The starting design is a nanobody directed at the uncharacterized protein R132 of Acanthamoeba polyphaga mimivirus.

Starting nanobody: QVQLQESGGGLVQAGGSLRLSCAASGSYSSGSLFGWYRQAPGKEREFVAAIDNNGKTKYRDSVKGRFTISRDNAKNTVYLQMNSLKPEDTAVYYCAAFSIINMEVNAYWGQGTQVTVSS

Target: MDDESRLVAYQKAKYIKENMFGRTFHLHFHILENLANTFEKDDLTYVEIGTFEGGSLSLMMQNKKIKNLIGIDPLCIAGQEENLKKNTVKFNIHGSNVQHIKRYSYDEAIFPILDTLPNGIDILFIDGDHQYQPVINDFNLYYKYVNKGGYIVFDDYQDYRWSPQVMPAVNKIVADIQAGKYSPYKFEVIGCYPNNTGEVVSNIPVHGDMNNEFILKVVDK

Here is the predicted structure of the unmutated complex.
């Protein structure tokens, strides 16, 4: 991923942040757009656990390669569902197939939907409950639906103040991968990416300015 | 509400063929996804095949090239043509319909039909 491509993705993220309904969007989500651009094919499927008001989902709607988007969230916070619907209408500028599932990520009703995805999952964004076990559970329930060459992304890997359990959970998943727990699935640890256009944050932020994404790639299944 | 009724199961020798049918009745959304699942004794239910509202199909790897899913929207019927059957295909086969309407998952399951493949 070159610097010019990162800047374009950052500008798209800034556009969403400035124009979405609701209050929560983090510019580090631009990494998701960068990952979509690494694919040669142009019929991608994106699945997000923890859509909230649809900020990251709206960003991904901007990418013409992504034809199918599924957001999974119980939508139990006041105003959340209304803003998600408004953002979906506003930002689905390419007419992609966007579906929202108003359920917790562990609800058994979801998995037949994932079974029936004709092209599988190319990018899975795990951004739900940031506690230790829920992060592990989301990975354990969803990894098998991700295509060879697809990515699994964990939000807030180094958000020590607000999400201190994400890093230990992801590190446990990586250790289990290395121990062969998920055979025959094999993963490449891509690593942790900064929340800006690739710029290094030189100090520890009080409110998660050090937020970044942790990225796995499915290399065999 | 959608009601699903499977038919066409039975006993067949290895290498044989069967055609399963799944008739849907009741309120049927044109956007519904149809799937076939199967469950062998002592095993978990597993995905076999699916067809979406545009006619795109997906198959479990072990049945690809042998099984063909199709749908007739005018008749509200989904079919599973099973060729070159193997003993490991022995299971109860379930038809299912899925949709997402107003952010809610709707899932309907048939009663199942037994397929037994003798060696």
């Amino acid at each position: 991923m070159d610097d010019e491509s990162r800047l374009v993705a950052y500008q798209k993220a800034k556009y969403i942040k400035e124009n979405m309904f609701g209050r929560t969007f983090h510019l580090h989500f631009h990494i998701l757009e960068n990952l979509a651009n690494t694919f040669e094919k142009d019929d991608l499927t994106y699945v997000e656990i923890g859509t909230f008001e649809g900020g990251s989902l709206s960003l991904m709607m901007q990418n013409k390669k992504i034809k199918n988007l599924i957001g999974i969230d119980p939508l139990c916070i006041a105003g959340q569902e209304e803003n998600l619907k408004k953002n979906t209408v506003k930002f689905n500028i390419h007419g992609s197939n966007v579906q929202h599932i108003k359920r917790y990520s562990y609800d058994e009703a979801i998995f037949p939907i994932l079974d029936t995805l004709p092209n599988g999952i190319d990018i899975l964004f795990i951004d739900g409950d940031h506690q230790y076990q829920p992060v592990i559970n989301d990975f354990n329930l969803y990894y098998k639906y991700v295509n060879k060459g697809g990515y699994i992304v964990f939000d807030d890997y180094q958000d020590y103040r607000w999400s201190p359990q994400v890093m230990p959970a992801v590190n446990k998943i990586v250790a289990d991968i290395q121990a062969g727990k998920y055979s025959p699935y094999k993963f490449e640890v891509i690593g942790c990416y900064p929340n800006n256009t690739g710029e290094v944050v030189s100090n520890i932020p009080v409110h998660g300015d050090m937020n970044n994404e942790f990225i796995l790639k499915v290399v065999d299944k | 509400q959608v009601q699903l009724q499977e038919s066409g199961g039975g006993l067949v020798q290895a290498g044989g063929s069967l055609r399963l049918s799944c008739a849907a009745s009741g309120s049927y959304s044109s956007g519904s996804l149809f799937g076939w699942y199967r469950q062998a004794p002592g095993k978990e239910r597993e995905f076999v095949a699916a067809i979406d509202n545009n006619g795109k199909t997906k198959y479990r790897d072990s049945v690809k090239g042998r099984f063909t899913i199709s749908r007739d929207n005018a008749k509200n019927t989904v079919y599973l043509q099973m060729n070159s059957l193997k003993p490991e295909d022995t299971a109860v086969y379930y038809c299912a319909a899925f949709s997402i309407i107003n952010m809610e998952v709707n899932a309907y399951w048939g009663q199942g039909t037994q397929v037994t493949v003798s060696s």

Residues are numbered sequentially along each chain, without an antibody numbering scheme. The nanobody's CDR3 lies against a target strand, where its M103 makes a backbone hydrogen bond with target K102 and rests against L75, E81, K85 and H100. Binder I100 and V105 bridge that strand and a neighboring helix, while binder E104 forms a salt bridge with target R103.

Along the helix, binder L33, A50 and F98 surround target T116, and framework residues Y37 and F47 meet target D115. K56 and K58 of CDR2 reach the loop beyond. All structures here are generated by models, and the effects on binding are predicted from them rather than measured.

## Trial 1: Changes across CDR3

F98N/N102D/M103S/V105I is computed to be unfavorable. Binder S103 keeps the backbone bond to target K102 but, of methionine's four packing partners, reaches only H100. Binder N98 trades target P112 and T116 for I113, and the salt bridge to target R103 disappears. Binder I105 touches more of the target than valine did, but apparently cannot make up for these losses.

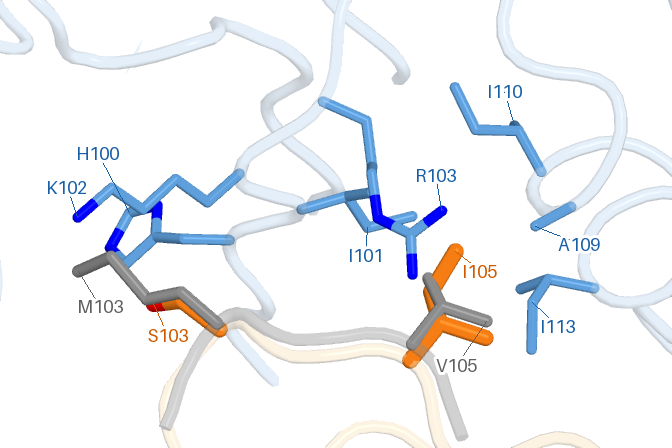
M103S and V105I near target H100, K102 and I113, with old side chains in gray, new ones in orange and target residues in blue. In every panel, a dashed line is a polar contact in that particular model; the text counts only contacts that most of the models share.

## Trial 2: Two arginines and an aspartate

L33R/K58R/N102D brings a predicted gain and becomes the baseline. In CDR1, leucine simply rested against target T116. Arginine keeps that contact and adds hydrogen bonds to target Q99 and the backbone of I113. Binder R58 bonds to the backbone of target L114 and L117 but loses lysine's packing, and binder D102 only grazes target K85. The reach and hydrogen bond donors of R33 are a plausible source of the gain, though the substitutions are not tested separately.

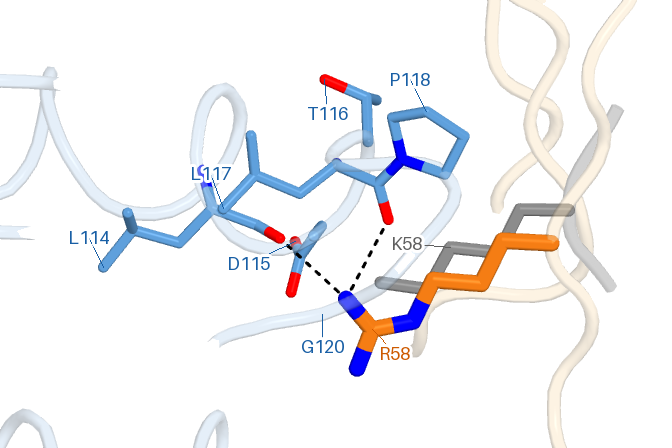
K58R beside target L114, D115, L117 and P118.

## Trial 3: Smaller hydrophobic side chains

With Y28L/F98V/I101V, the nanobody is predicted to bind more weakly. Its positions 28 and 101 make no lasting target contact before or after, while V98 exchanges target T116 for I113. The pose shifts, and despite some new contacts, binder R33 loses its bond to target Q99 and binder I100 leaves target Q99 and I101. That looser hold on the strand may explain the loss.

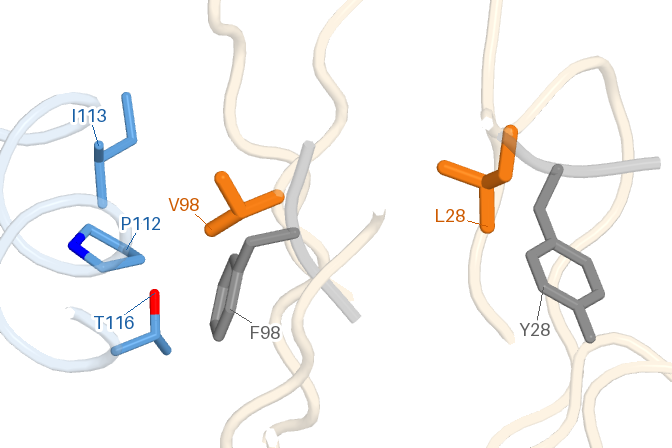
F98V and Y28L, shown with target P112, I113 and T116.

## Trial 4: Histidine, asparagine and tyrosine

R33H/I100N/M103Y produces a large predicted loss. No reliable pose emerges, so the new contacts are unknown. Histidine lacks arginine's reach, asparagine puts a polar group where the binder met target I101 and I113, and tyrosine is bulkier and stiffer than methionine. Any of these could contribute.

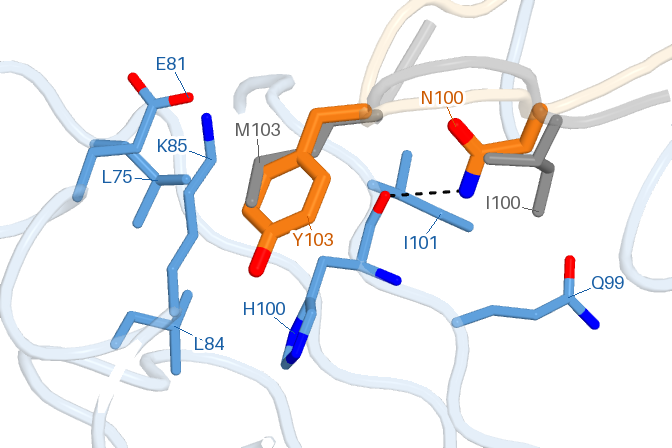
M103Y and I100N with target L75, E81, K85 and I101.

## Trial 5: CDR1 and CDR3 together

Y28L/G31N/F98V/A107S is computed to be favorable, and all four substitutions enter the baseline. Binder V98 retains phenylalanine's contacts with target P112 and T116 and adds I113. Framework W109 now meets target P112 too, although binder R33 loses its bond to target Q99. The other substituted positions have no consistent target contact.

A closer fit against the helix may be responsible. However, Y28L and F98V also appeared in trial 3, so the accompanying substitutions seem to matter.

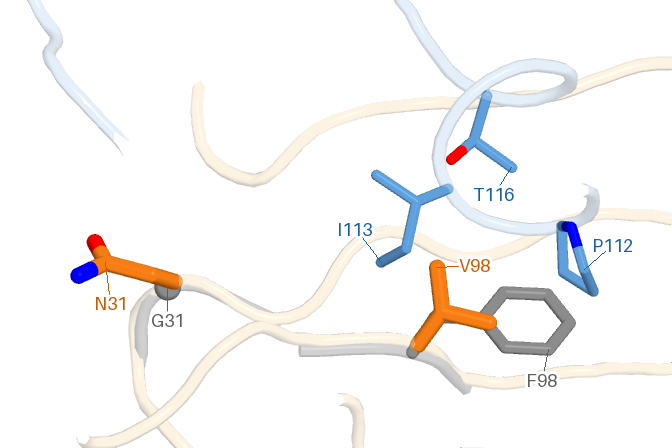
F98V and G31N, shown with target P112, I113 and T116.

## Trial 6: Two aromatics and an amide

R33Y/R58N/V98W is predicted to bind far more weakly. The nanobody adopts a different pose, with its Y33 and W98 against target V89 and its N58 against target F21 and K90. Both arginines had bonded to the backbone at the end of the target helix. Removing them while adding bulk at binder position 98 probably undermines the original fit.

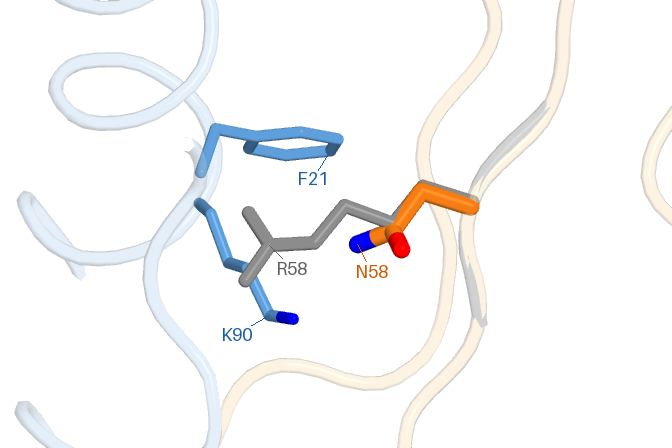
R58N near target F21 and K90, with the old binder laid onto the new pose.

## Trial 7: Substitutions in every CDR

A large predicted loss follows R33I/R58K/M103A/V105I, and the nanobody cannot be placed with confidence. R58K and V105I are chemically conservative. The likelier causes are I33, whose side chain cannot hydrogen bond to target I113 or T116, and A103, which is probably too short to replace methionine's packing.

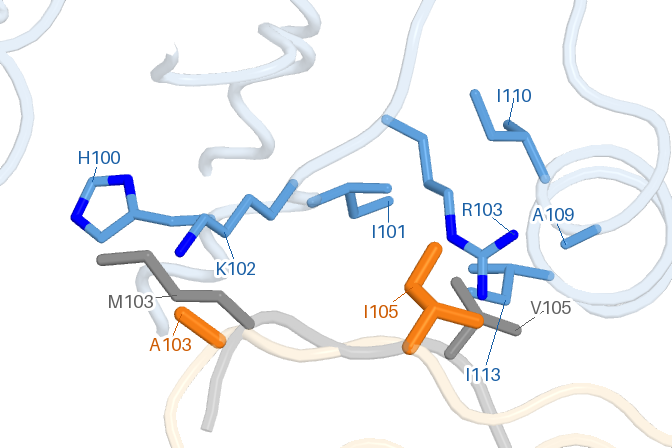
M103A and V105I with target H100, K102, A109 and I113.

## Trial 8: CDR2 and position 98

A50F/K56Q/V98I is computed to be unfavorable. Binder F50 touches target T116, just as alanine did, while binder I98 loses that contact. Binder Q56 still lies against target P118 but gives up lysine's salt bridge to D43 and hydrogen bond to N119. Some packing appears elsewhere, but binder W109 leaves target P112. The missing charge, or extra bulk beside the helix, could account for the result.

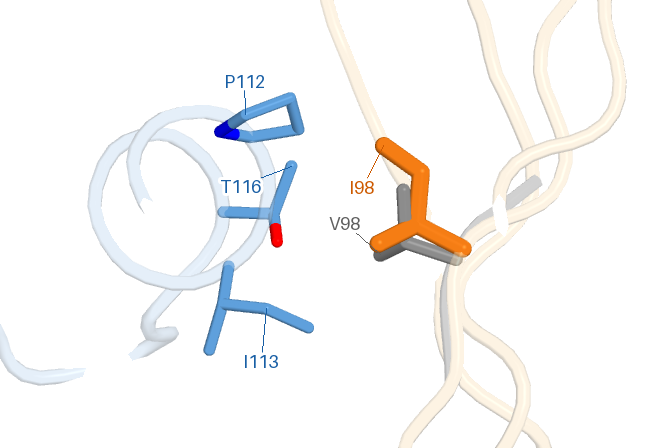
V98I beside target P112, I113 and T116.

## Trial 9: More polar side chains

For A50N/I100E/V105Y, the predicted loss is large, and no dependable pose is found. In the baseline, binder I100 and V105 both cover target I101 and I113. Burying a charged glutamate on that hydrophobic patch is likely to be costly, and tyrosine may not fit valine's space. Binder N50 also changes the small nonpolar surface facing target T116.

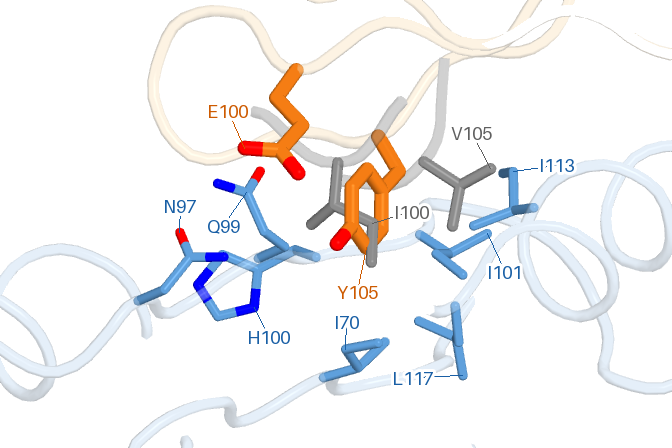
V105Y and I100E near target Q99, I101 and I113, with the old binder laid onto the new pose.

## Trial 10: Rings in and out

F34T/R58F/V98H/M103S is computed to be strongly unfavorable, leaving the pose uncertain. Phenylalanine cannot reproduce arginine's hydrogen bonds to the backbone of target L114 and D115, while histidine and serine replace hydrophobic contacts in CDR3. Binder F34 only brushed target T116, so any effect there may act through the nanobody's own fold.

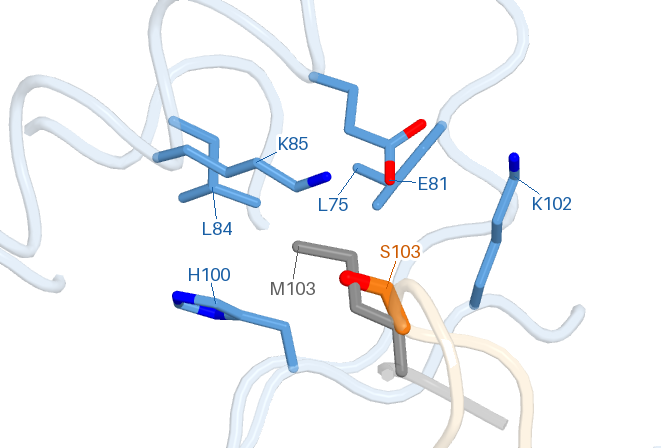
M103S with target L75, E81, K85 and H100.

## Trial 11: Isoleucine, lysine and glycine

The R33I/R58K/M103G variant is predicted to bind much more weakly. Binder I33 still touches target T116 but makes none of arginine's hydrogen bonds. Binder G103 preserves the backbone bond to target K102 and loses all of methionine's packing, which suggests that backbone pairing alone is insufficient. Nearby, binder D102 gains a salt bridge to target K85 but also approaches the like-charged E81.

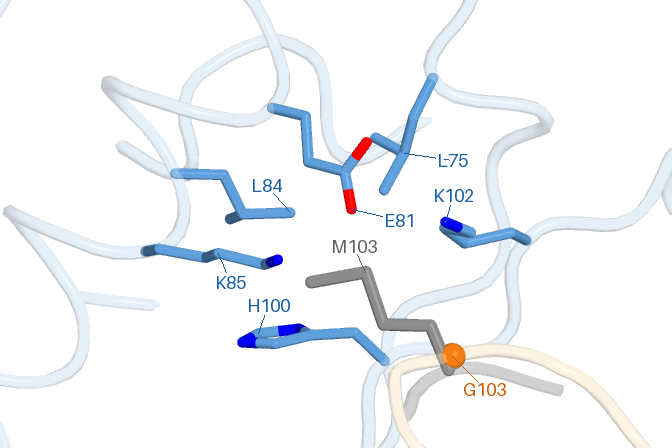
M103G with target L75, E81, K85 and K102.

## Trial 12: Asparagine at position 35

G35N leaves predicted binding essentially unchanged, so the baseline stays. Where glycine in CDR1 hardly reached target T116, asparagine bonds to the backbone of target P112. Binder R33 and R58 gain interactions with target Q99 and D115 but lose their bonds to the backbone of I113 and L114. These exchanges appear to cancel out.

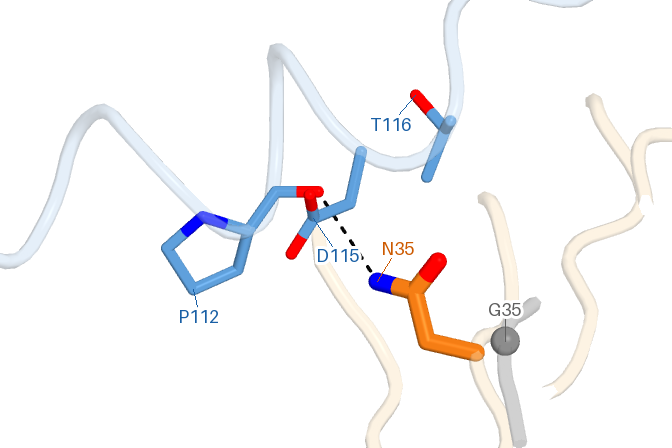
G35N beside target P112, D115 and T116.

## Trial 13: Lysine at position 58

R58K alone yields a slight predicted gain and is carried forward. The restored lysine keeps the hydrogen bonds to the backbone of target L114 and D115 and adds packing against D115 and P118. Its slimmer tip may settle more easily there. This also suggests that R58K did not drive the losses in trials 7 and 11.

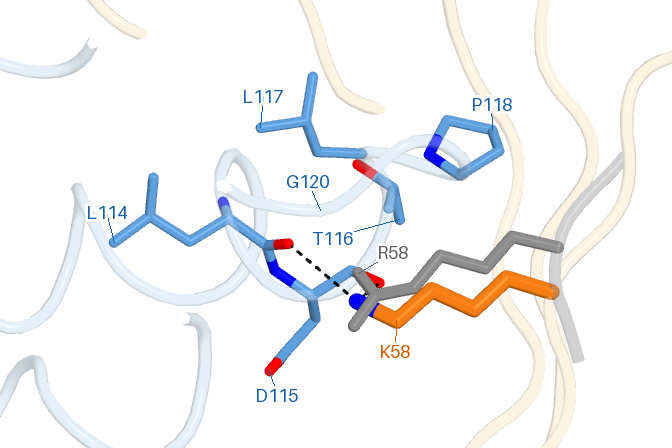
R58K beside target L114, D115 and P118.

## Trial 14: Interface and periphery

R33I/N54D/M103S/S107A is computed to be highly unfavorable, with no trustworthy pose. Binder positions 54 and 107 had no stable target contacts. Suspicion therefore falls on removing R33's bonds to the target helix together with M103's packing beside the strand.

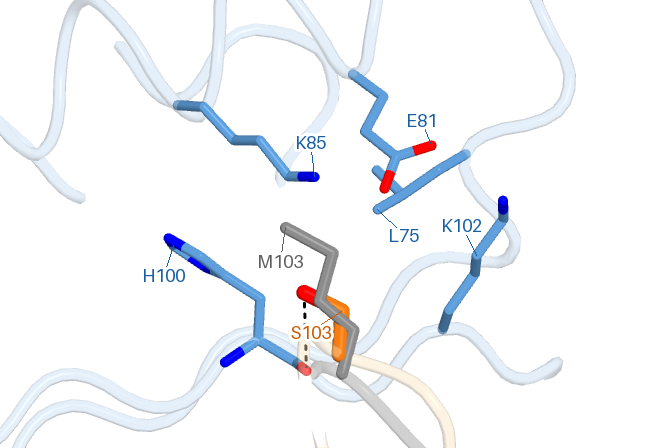
M103S with target L75, E81, K85 and H100.

## The resulting design

The best design comes from trial 13: QVQLQESGGGLVQAGGSLRLSCAASGSLSSNSRFGWYRQAPGKEREFVAAIDNNGKTKYRDSVKGRFTISRDNAKNTVYLQMNSLKPEDTAVYYCAAVSIIDMEVNSYWGQGTQVTVSS

It carries Y28L/G31N/L33R/F98V/N102D/A107S, with position 58 back at lysine. Its interface is modelled with confidence, and it is predicted to bind far more tightly than the starting nanobody.

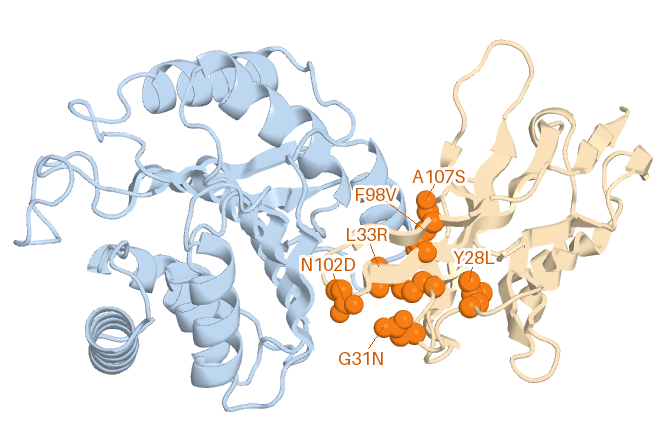
The final complex, with the target in pale blue, the binder in pale orange and side chains that differ from the start as orange spheres.

## What this target wants

The predictions favor long hydrogen bond donors at the end of the target helix: arginine at binder position 33 for target I113 and T116, and lysine, narrowly over arginine, at 58 for target L114 and D115. Binder Y37, F47, A50 and K56 complete that side of the interface.

In CDR3, they favor moderately sized hydrophobic residues. Binder V98, I100 and V105 cover the patch around target I113, and binder M103 adds broad packing to its backbone bond with the strand. Next to it, binder E104 pairs with target R103.

Designs that replace R33, shorten M103, or put polar or bulkier groups on the hydrophobic patch are all predicted to bind more weakly. Those changes are best avoided, though they were tried only in combinations and their individual costs remain uncertain.